# Nanobody design against a Ktedonobacteraceae PD(D/E)XK endonuclease domain-containing protein

Target sequence: MLTRKVKNNTARKGEITETIVLAKLVELGYECLLPFGHDSRYDIAIDDGGKLIRVQCKTARYIEEIGCVHFPTVTTYARVGGKQHIRKGYKGQIEYFGVYCPDLGKVYLVPIEDAPEYEMTLRLQPTKNNQEKGVRWAKDYEV

Starting nanobody (numbered sequentially along the chain): QVQLVESGGGLVQPGRSLRLSCAASGYTIGISRTAWYRQAPGKQRELVASIFSNGEIYYADSVKGRFTISRDNGKNTVYLQMNSLKPEDTAVYYCNVDASDYWGQGTQVTVSS

In silico complex, binder last:
């Protein structure tokens, strides 16, 4: 009988996301590797025939009023004692974002080439102005 | 540590205007979606307006044409200009940034005759 549960905080959300993305990648048949230590810029690697494919996990939100899945594409650090943030993108460091949206129970695999500099939306609902060029549809990244 | 401070609320008559400010520290406003939410007594918190890092803006239908969200990256502040206020706009207004699910303490807006 299991009697202890941990609080669901920011670190726990990250652990849940990594676990779910890893499970999905394994279910899809990929050979997955985990980096050792705490300083890696990716959470999961896929060994694709000897080529290392680096995946950074992100927890997304579904914004129902707007009709999109939304997640950050940078890591932001605060300077100790300062008022400036240091932000880091992932270009050149990963190949994919592995995105879990708990609101929808869905996982997305997004190539870094498709990701804007700071944040990304994946549309579930049409835009109001009938413009569809350049739209990133959630269905196109869902795995 | 991220800190958000809302200000600019108050008691005003219908048809008047208020400008809310959300000043951020420990976080750079322009790198993520910033949103204004409001919560009236006994109601669920609702989205009022959002501004994304690329400048795209969303407004709830109930405030479209009356409210304007804007951002001043130099002051690390997001604003909500609220014109033509109605009693139905009475609520505590909160700003929210996506980065750590951080919320301010809120600022009260009361629109009453």
């Amino acid at each position: 009988m299991l009697t202890r549960k941990v609080k669901n905080n920011t670190a726990r959300k990250g652990e849940i996301t990594e676990t779910i993305v890893l499970a999905k990648l394994v279910e899809l048949g990929y050979e997955c590797l985990l980096p050792f230590g705490h300083d890696s810029r990716y959470d999961i690697a896929i060994d694709d025939g000897g080529k290392l494919i680096r995946v950074q996990c992100k927890t997304a939100r579904y914004i129902e009023e707007i009709g999109c899945v939304h997640f950050p594409t940078v890591t932001t650090y605060a300077r100790v004692g300062g008022k400036q943030h240091i932000r880091k993108g992932y270009k050149g460091q990963i190949e994919y974002f592995g995105v879990y949206c708990p609101d929808l129970g869905k996982v997305y695999l997004v190539p870094i080439e498709d990701a804007p500099e700071y944040e990304m939306t994946l549309r579930l609902q049409p835009t109001k102005n009938n413009q569809e060029k350049g739209v990133r549809w959630a269905k196109d990244y869902e795995v | 540590q991220v800190q958000l401070v809302e200000s600019g609320g108050g008691l005003v008559q219908p048809g008047r205007s208020l400008r809310l400010s959300c000043a951020a520290s420990g976080y750079t406003i322009g790198i993520s979606r910033t949103a204004w939410y409001r919560q009236a007594p006994g109601k669920q918190r609702e989205l009022v307006a959002s501004i994304f890092s690329n400048g795209e803006i969303y407004y709830a239908d109930s405030v479209k044409g009356r409210f304007t969200i804007s951002r001043d990256n130099g002051k690390n502040t997001v604003y909500l200009q609220m014109n033509s206020l109605k009693p139905e706009d009475t609520a505590v207004y909160y700003c929210n940034v996506d980065a750590s699910d951080y919320w301010g303490q809120g600022t009260q807006v009361t629109v009453s005759s």

All structures here are computed models, so every effect on binding is a prediction rather than a measurement.

## 1. G30→A/Y58→R

G30→A/Y58→R is predicted to diminish binding greatly, and the mutant cannot be placed reliably on the target. In the starting design, G30 in CDR1 only grazes target Y118, while Y58 in CDR2 rests against target E65 and I66. Arginine could in principle pair with E65, but may cover I66 less well than a ring. The starting design remains the running best.

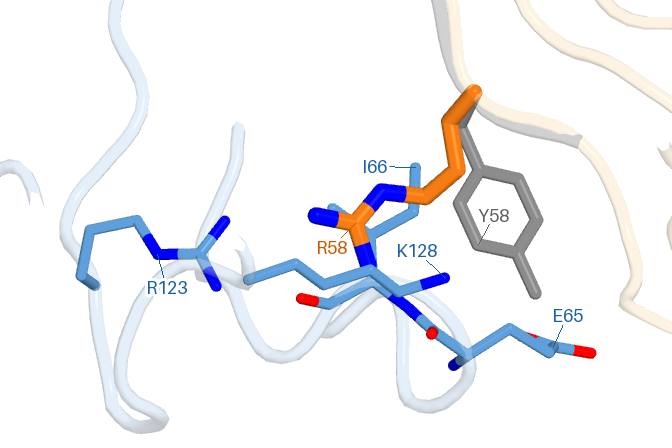
Y58→R laid onto the earlier pose near target E65 and I66, with the old side chain gray, the new one orange and target residues blue. Throughout, dashed lines are the polar contacts of just the one model drawn; some don't hold up in repeat predictions, and the text doesn't count them.

## 2. Y27→F/T28→I

The CDR1 mutant Y27→F/T28→I is a much poorer predicted binder, with no dependable pose. Beforehand, binder Y27 makes a backbone hydrogen bond to target H85, and binder T28 leans on the same histidine. Both changes remove a hydroxyl, and isoleucine adds bulk, but the old contacts do not show which matters.

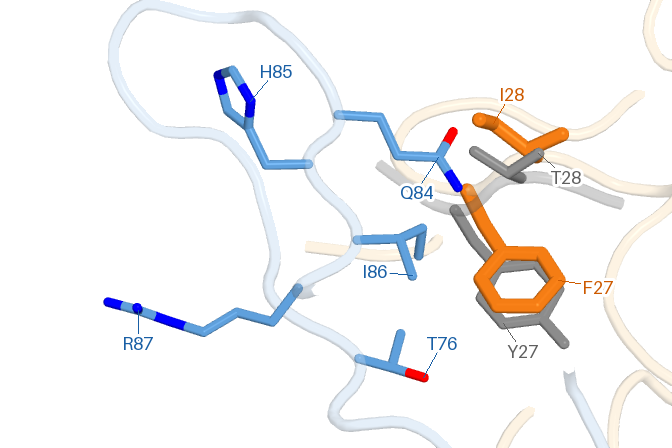
Y27→F/T28→I beside target Q84, H85, I86 and R87.

## 3. S32→R/Y58→S

Predicted affinity is far lower with S32→R/Y58→S, and the binder's position becomes uncertain. S32 in CDR1 lies at the edge of contact with target H70 and E119, where a long arginine may lack room. Serine at binder position 58 also gives up the ring that covers target E65 and I66.

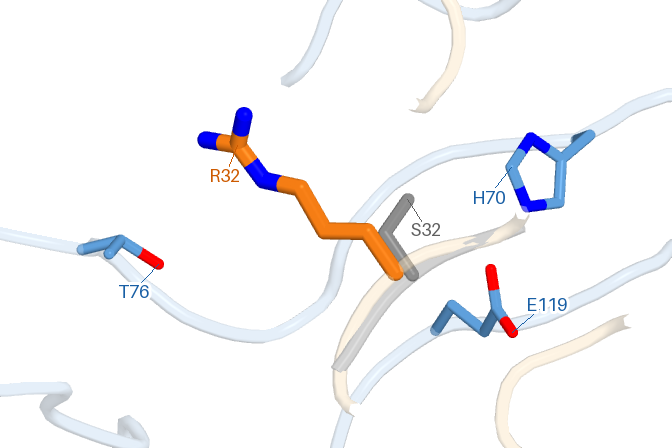
S32→R laid onto the earlier pose near target H70, T76 and E119.

## 4. Y58→H/D98→E

Y58→H/D98→E is predicted to bind much worse and yields no trustworthy complex. D98 in CDR3 forms a salt bridge with target R61 and both touches and hydrogen-bonds to target H70. Glutamate keeps the charge but carries it farther out, which could upset that geometry. Histidine at binder position 58 offers target I66 a smaller, more polar ring.

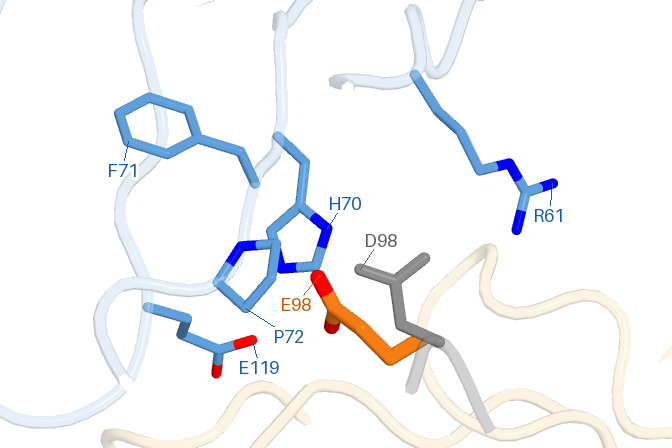
D98→E laid onto the earlier pose near target R61, H70 and E119.

## 5. S32→N/F52→R

S32→N/F52→R is predicted to be very harmful, leaving the binding mode unresolved. F52 in CDR2 sits against target I66, H70 and T121, a patch that plausibly suits a nonpolar ring better than a charged side chain. Asparagine also enlarges binder position 32 near target H70 and E119, so either change could contribute.

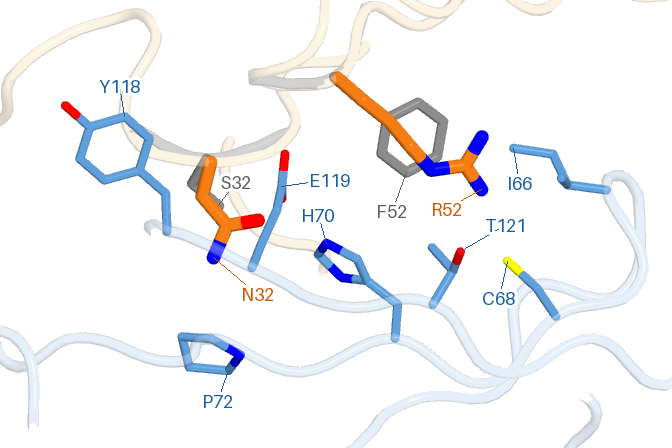
S32→N/F52→R laid onto the earlier pose near target I66, H70, E119 and T121.

## 6. T28→I/D98→N

With T28→I/D98→N, predicted affinity is much lower and no reliable pose emerges. Asparagine preserves the size of binder D98 but lacks the charge for its salt bridge with target R61. The isoleucine beside target H85 also appears in mutant 2, so lost charge need not be the whole explanation.

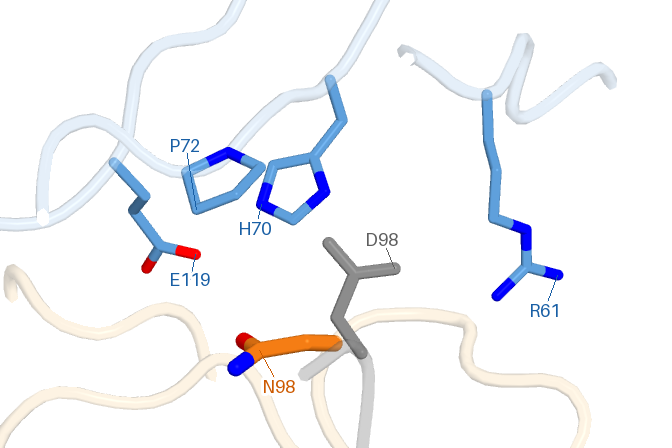
D98→N laid onto the earlier pose near target R61, H70 and E119.

## 7. Y58→A/D98→E

Y58→A/D98→E makes a far poorer predicted binder, again without a well-defined placement. Alanine removes most of the surface that binder Y58 presents to target E65 and I66, while glutamate lengthens the acid facing target R61 and H70. As in mutant 4, the two effects cannot be separated. The starting design is still the running best.

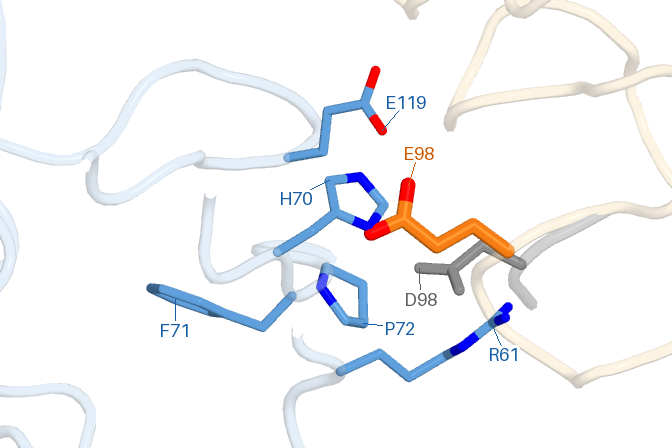
D98→E laid onto the earlier pose near target R61, H70 and P72.

## 8. I31→N/R33→Y

The CDR1 pair I31→N/R33→Y is predicted to boost binding greatly and becomes the running best. Binder R33 touches target I63 and makes a backbone hydrogen bond to E119, but it also brings positive charge close to target R61. Y33 gives up that bond and lies against target I63, I66 and H70. Trading repulsion for aromatic contact is a plausible source of the gain, although neither change is tested alone.

Binder N31 keeps the contact with target Y118 but loses those that I31 makes with T76 and R87. Elsewhere, binder S32 gains a hydrogen bond to target R87, framework L47 gains a backbone hydrogen bond to target E65, and binder F52 reaches target E119.

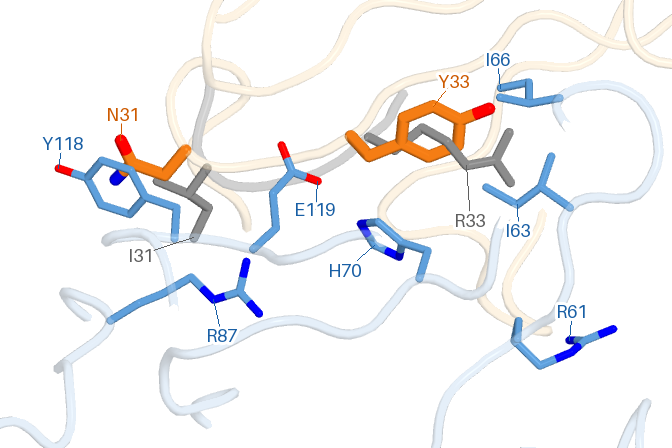
I31→N/R33→Y among target R61, I63, I66, H70, R87 and Y118.

## 9. G26→L/T28→D

G26→L/T28→D is predicted to be harmless, with essentially unchanged affinity, and is not carried forward. Neither CDR1 position has a steady target contact in the running best. In the mutant, L26 touches target G82 and K83 and pairs its backbone with that of H85, while binder D28 meets target R87. Binder L47 loses its hydrogen bond to target E65, and the added contacts bring no net predicted benefit.

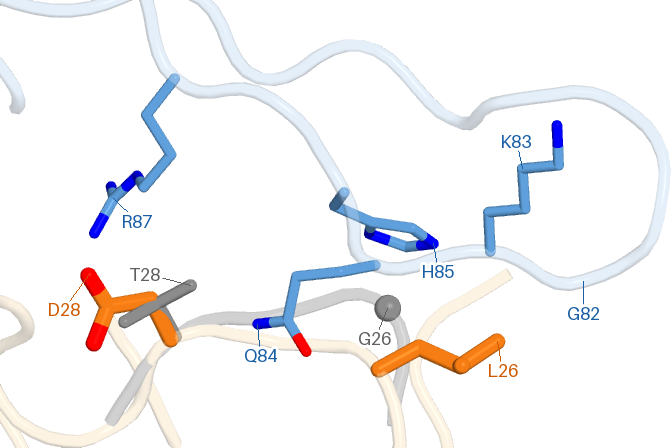
G26→L/T28→D beside target G82, K83, H85 and R87.

## 10. Y58→K/D101→E

Y58→K/D101→E is predicted to bind far worse than the running best, mutant 8. Binder K58 still touches target I66 but loses E65, with no salt bridge despite their opposite charges. In CDR3, D101 pairs with target K13 and R61, whereas E101 retains only K13.

Binder Y33 and L47 also leave target I66, and binder S32 loses its bond to target R87. New hydrogen bonds from binder G26 and Y27 to target H85 and R87, respectively, apparently do not compensate.

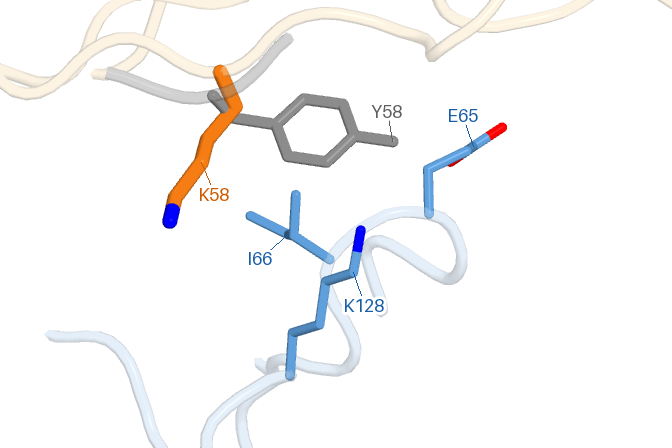
Y58→K near target E65, I66 and K128.

## 11. Y33→R/S50→F

Y33→R/S50→F is predicted to diminish binding sharply, and the complex is no longer modeled with confidence. Restoring arginine removes the binder ring that covers target I63, I66 and H70 and may revive the repulsion with target R61. S50 in CDR2 only brushes target I66, and phenylalanine there could crowd the interface.

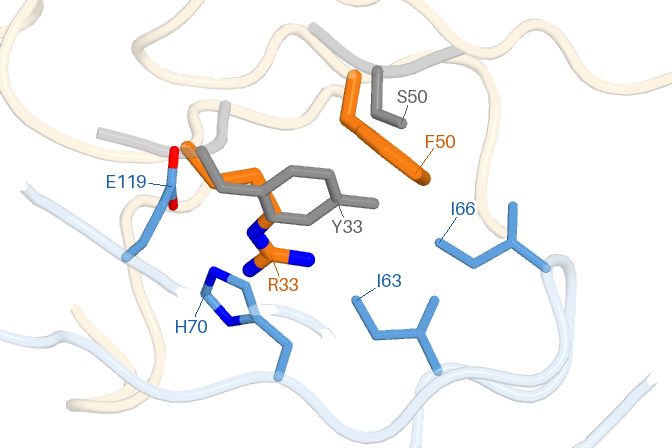
Y33→R/S50→F near target I63, I66, H70 and E119.

## 12. Y33→I/Y59→E

Predicted affinity is lower for Y33→I/Y59→E, so mutant 8 remains the running best. Binder I33 touches target H70 and makes a backbone hydrogen bond to E119, but misses I63 and I66, suggesting that the shorter side chain cannot span the patch. In CDR2, Y59 has only a marginal contact with target K128, and E59 finds no steady partner. Binder S32 switches its hydrogen bond from target R87 to E119, and binder D98 is no longer close to the like-charged E119.

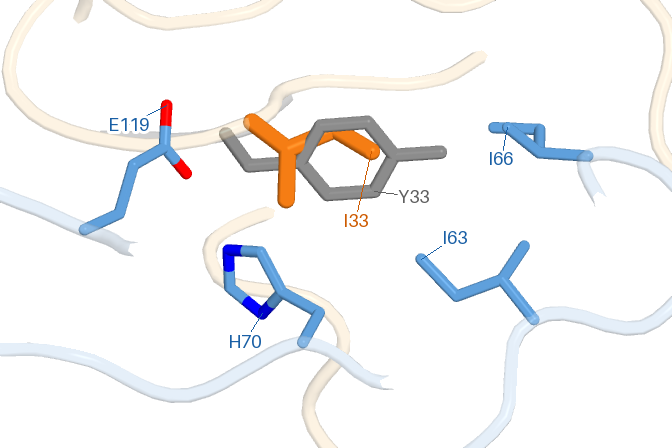
Y33→I near target I63, I66, H70 and E119.

## 13. N31→Q/A99→F

N31→Q/A99→F is a better predicted binder and becomes the running best. Binder Q31 keeps the contact with target Y118 and adds a backbone hydrogen bond to R87. In CDR3, A99 touches target R61 and I63, and the larger F99 extends to H70 as well.

Binder Y33 loses target I66 and H70, so F99 may be taking over part of its role. Binder G26 gains a backbone pairing with target H85, while binder L47 loses its bond to target E65. Either change, or both, could account for the improvement.

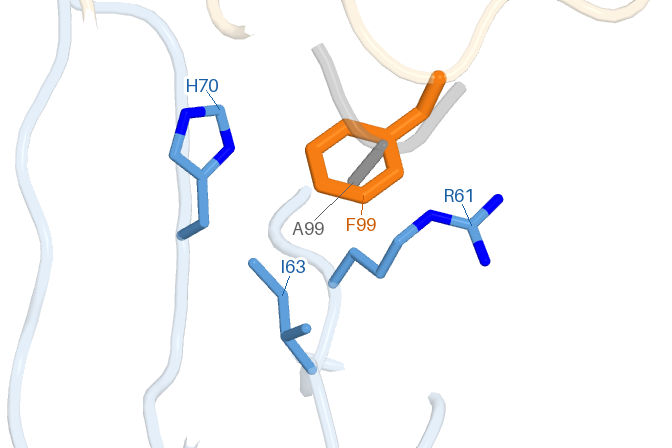
A99→F beside target R61, I63 and H70.

## 14. G26→I/Y58→F

G26→I/Y58→F is predicted to be helpful, and both changes join the running best. Binder I26 preserves the backbone pairing with target H85 and adds side-chain contact with it, while binder Y27 gains a backbone hydrogen bond to target Q84. Binder F58 covers target E65 and I66 as tyrosine does, suggesting that the hydroxyl is dispensable. The new contacts cluster in CDR1, but a contribution from F58 cannot be excluded.

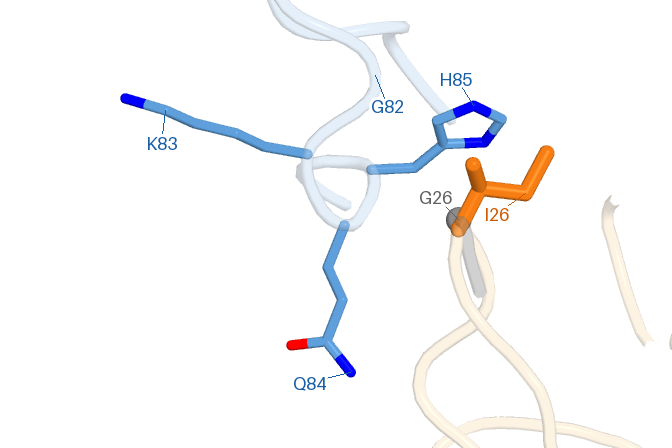
G26→I beside target G82, K83, Q84 and H85.

## 15. I26→G/F99→L

I26→G/F99→L is predicted to bind worse than mutant 14 and is set aside. Binder G26 keeps a backbone hydrogen bond to target H85 but has no side chain to lay against it, and binder Y27 loses its bond to target Q84. Binder L99 reaches the same target residues as F99 (R61, I63 and H70), though perhaps less snugly. Binder S32, Y33 and D101 regain contacts with target R87, H70 and K13, respectively, without offsetting the predicted loss.

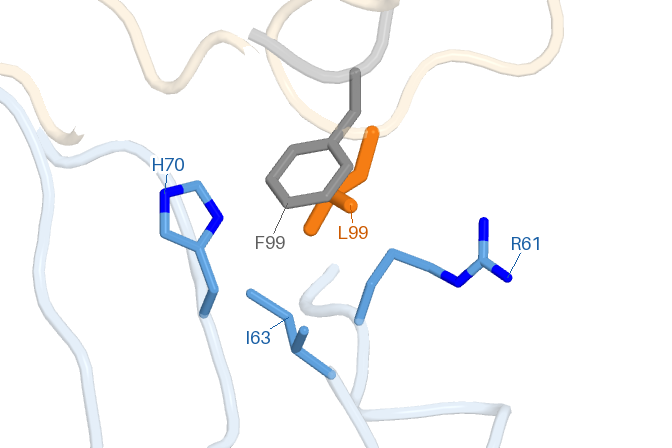
F99→L beside target R61, I63 and H70.

## 16. Y27→E/S32→A

Y27→E/S32→A is a much poorer predicted binder than the running best. Binder E27 trades the bond to target Q84 for a salt bridge with R79, contact with I86 and a backbone pairing with H85. Binder Q1 and S25 also hydrogen-bond to target H85, while binder I26 loses its hold on it. Binder A32, like the serine, only skims target R87 and E119. The rearrangement around H85 may be costly, but the contacts do not clearly explain so large a drop.

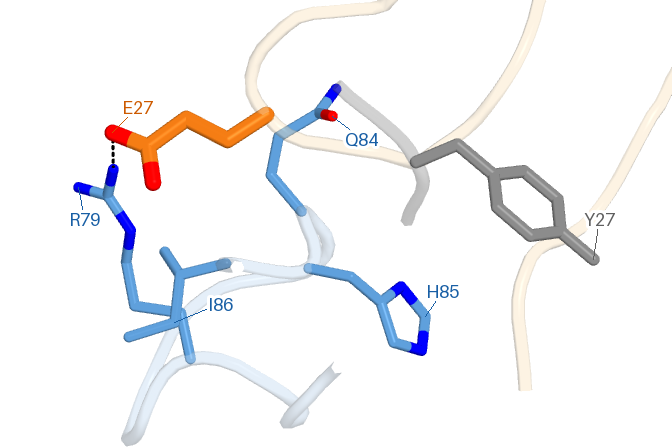
Y27→E near target R79, Q84, H85 and I86, with the old binder laid onto the new pose.

## 17. S53→F/D98→W

S53→F/D98→W is predicted to diminish binding greatly. In CDR2, F53 retains the contacts of S53 with target Y118 and E119, including the backbone hydrogen bond, but cannot make the serine's side-chain bond to E119. Binder D98 forms a salt bridge with target R87 in the running best, whereas W98 has no steady contact. Losing these polar interactions probably outweighs the gains of binder S32 with target R87 and binder Y33 with target H70. Binder Y27 also exchanges its bond to target Q84 for contact with H85.

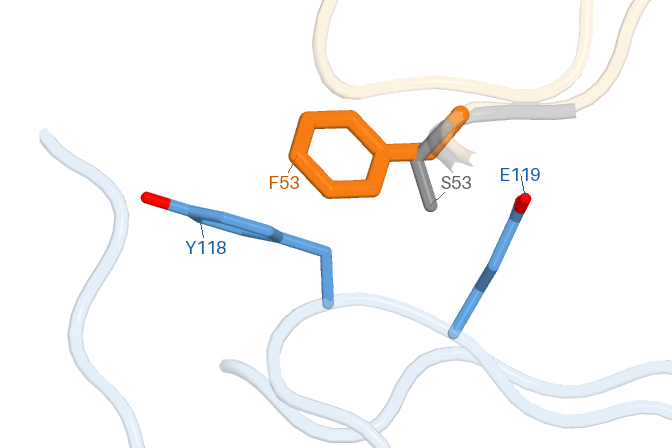
S53→F beside target Y118 and E119.

## The final design and what the target favors

Mutant 14 is the overall best, carrying G26→I/I31→Q/R33→Y/Y58→F/A99→F relative to the start. Its predicted affinity is far higher, and its interface is modeled with confidence.

Final nanobody: QVQLVESGGGLVQPGRSLRLSCAASIYTIGQSYTAWYRQAPGKQRELVASIFSNGEIFYADSVKGRFTISRDNGKNTVYLQMNSLKPEDTAVYYCNVDFSDYWGQGTQVTVSS

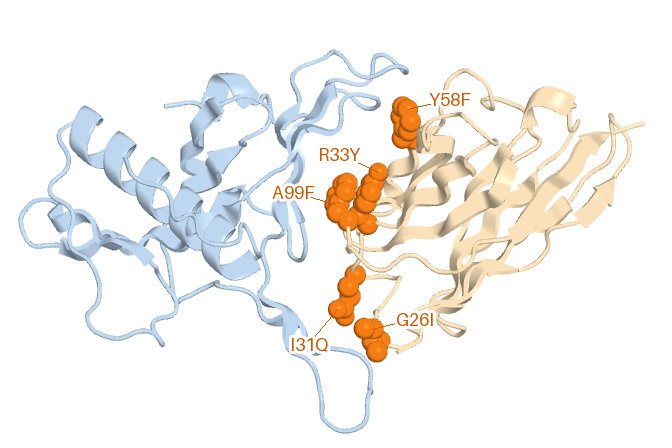
The whole final complex, with the target pale blue, the binder pale orange and side chains that differ from the start as orange spheres.

The predictions favor uncharged aromatic side chains across the target surface formed by R61, I63, E65, I66, H70 and T121, supplied by binder F52, F58 and F99, with L47 alongside. Tyrosine is favored at binder position 33, although it has no steady contact in the final model. In CDR1, the preferred arrangement has I26 against target H85, Y27 bonded to target Q84, and Q31 against target R87 and Y118. The modeled polar anchors are the small hydroxyl side chain of binder S53 at target E119, and the aspartates at binder positions 61 and 98, paired with target K128 and R87.

The predictions argue against positive charge at binder position 33, near target R61, against small, polar or charged replacements at 58, and against replacing F52, S53 or D98. Extra contacts alone do not ensure higher predicted affinity. Because every mutant carries two changes, these preferences for individual positions remain inferences.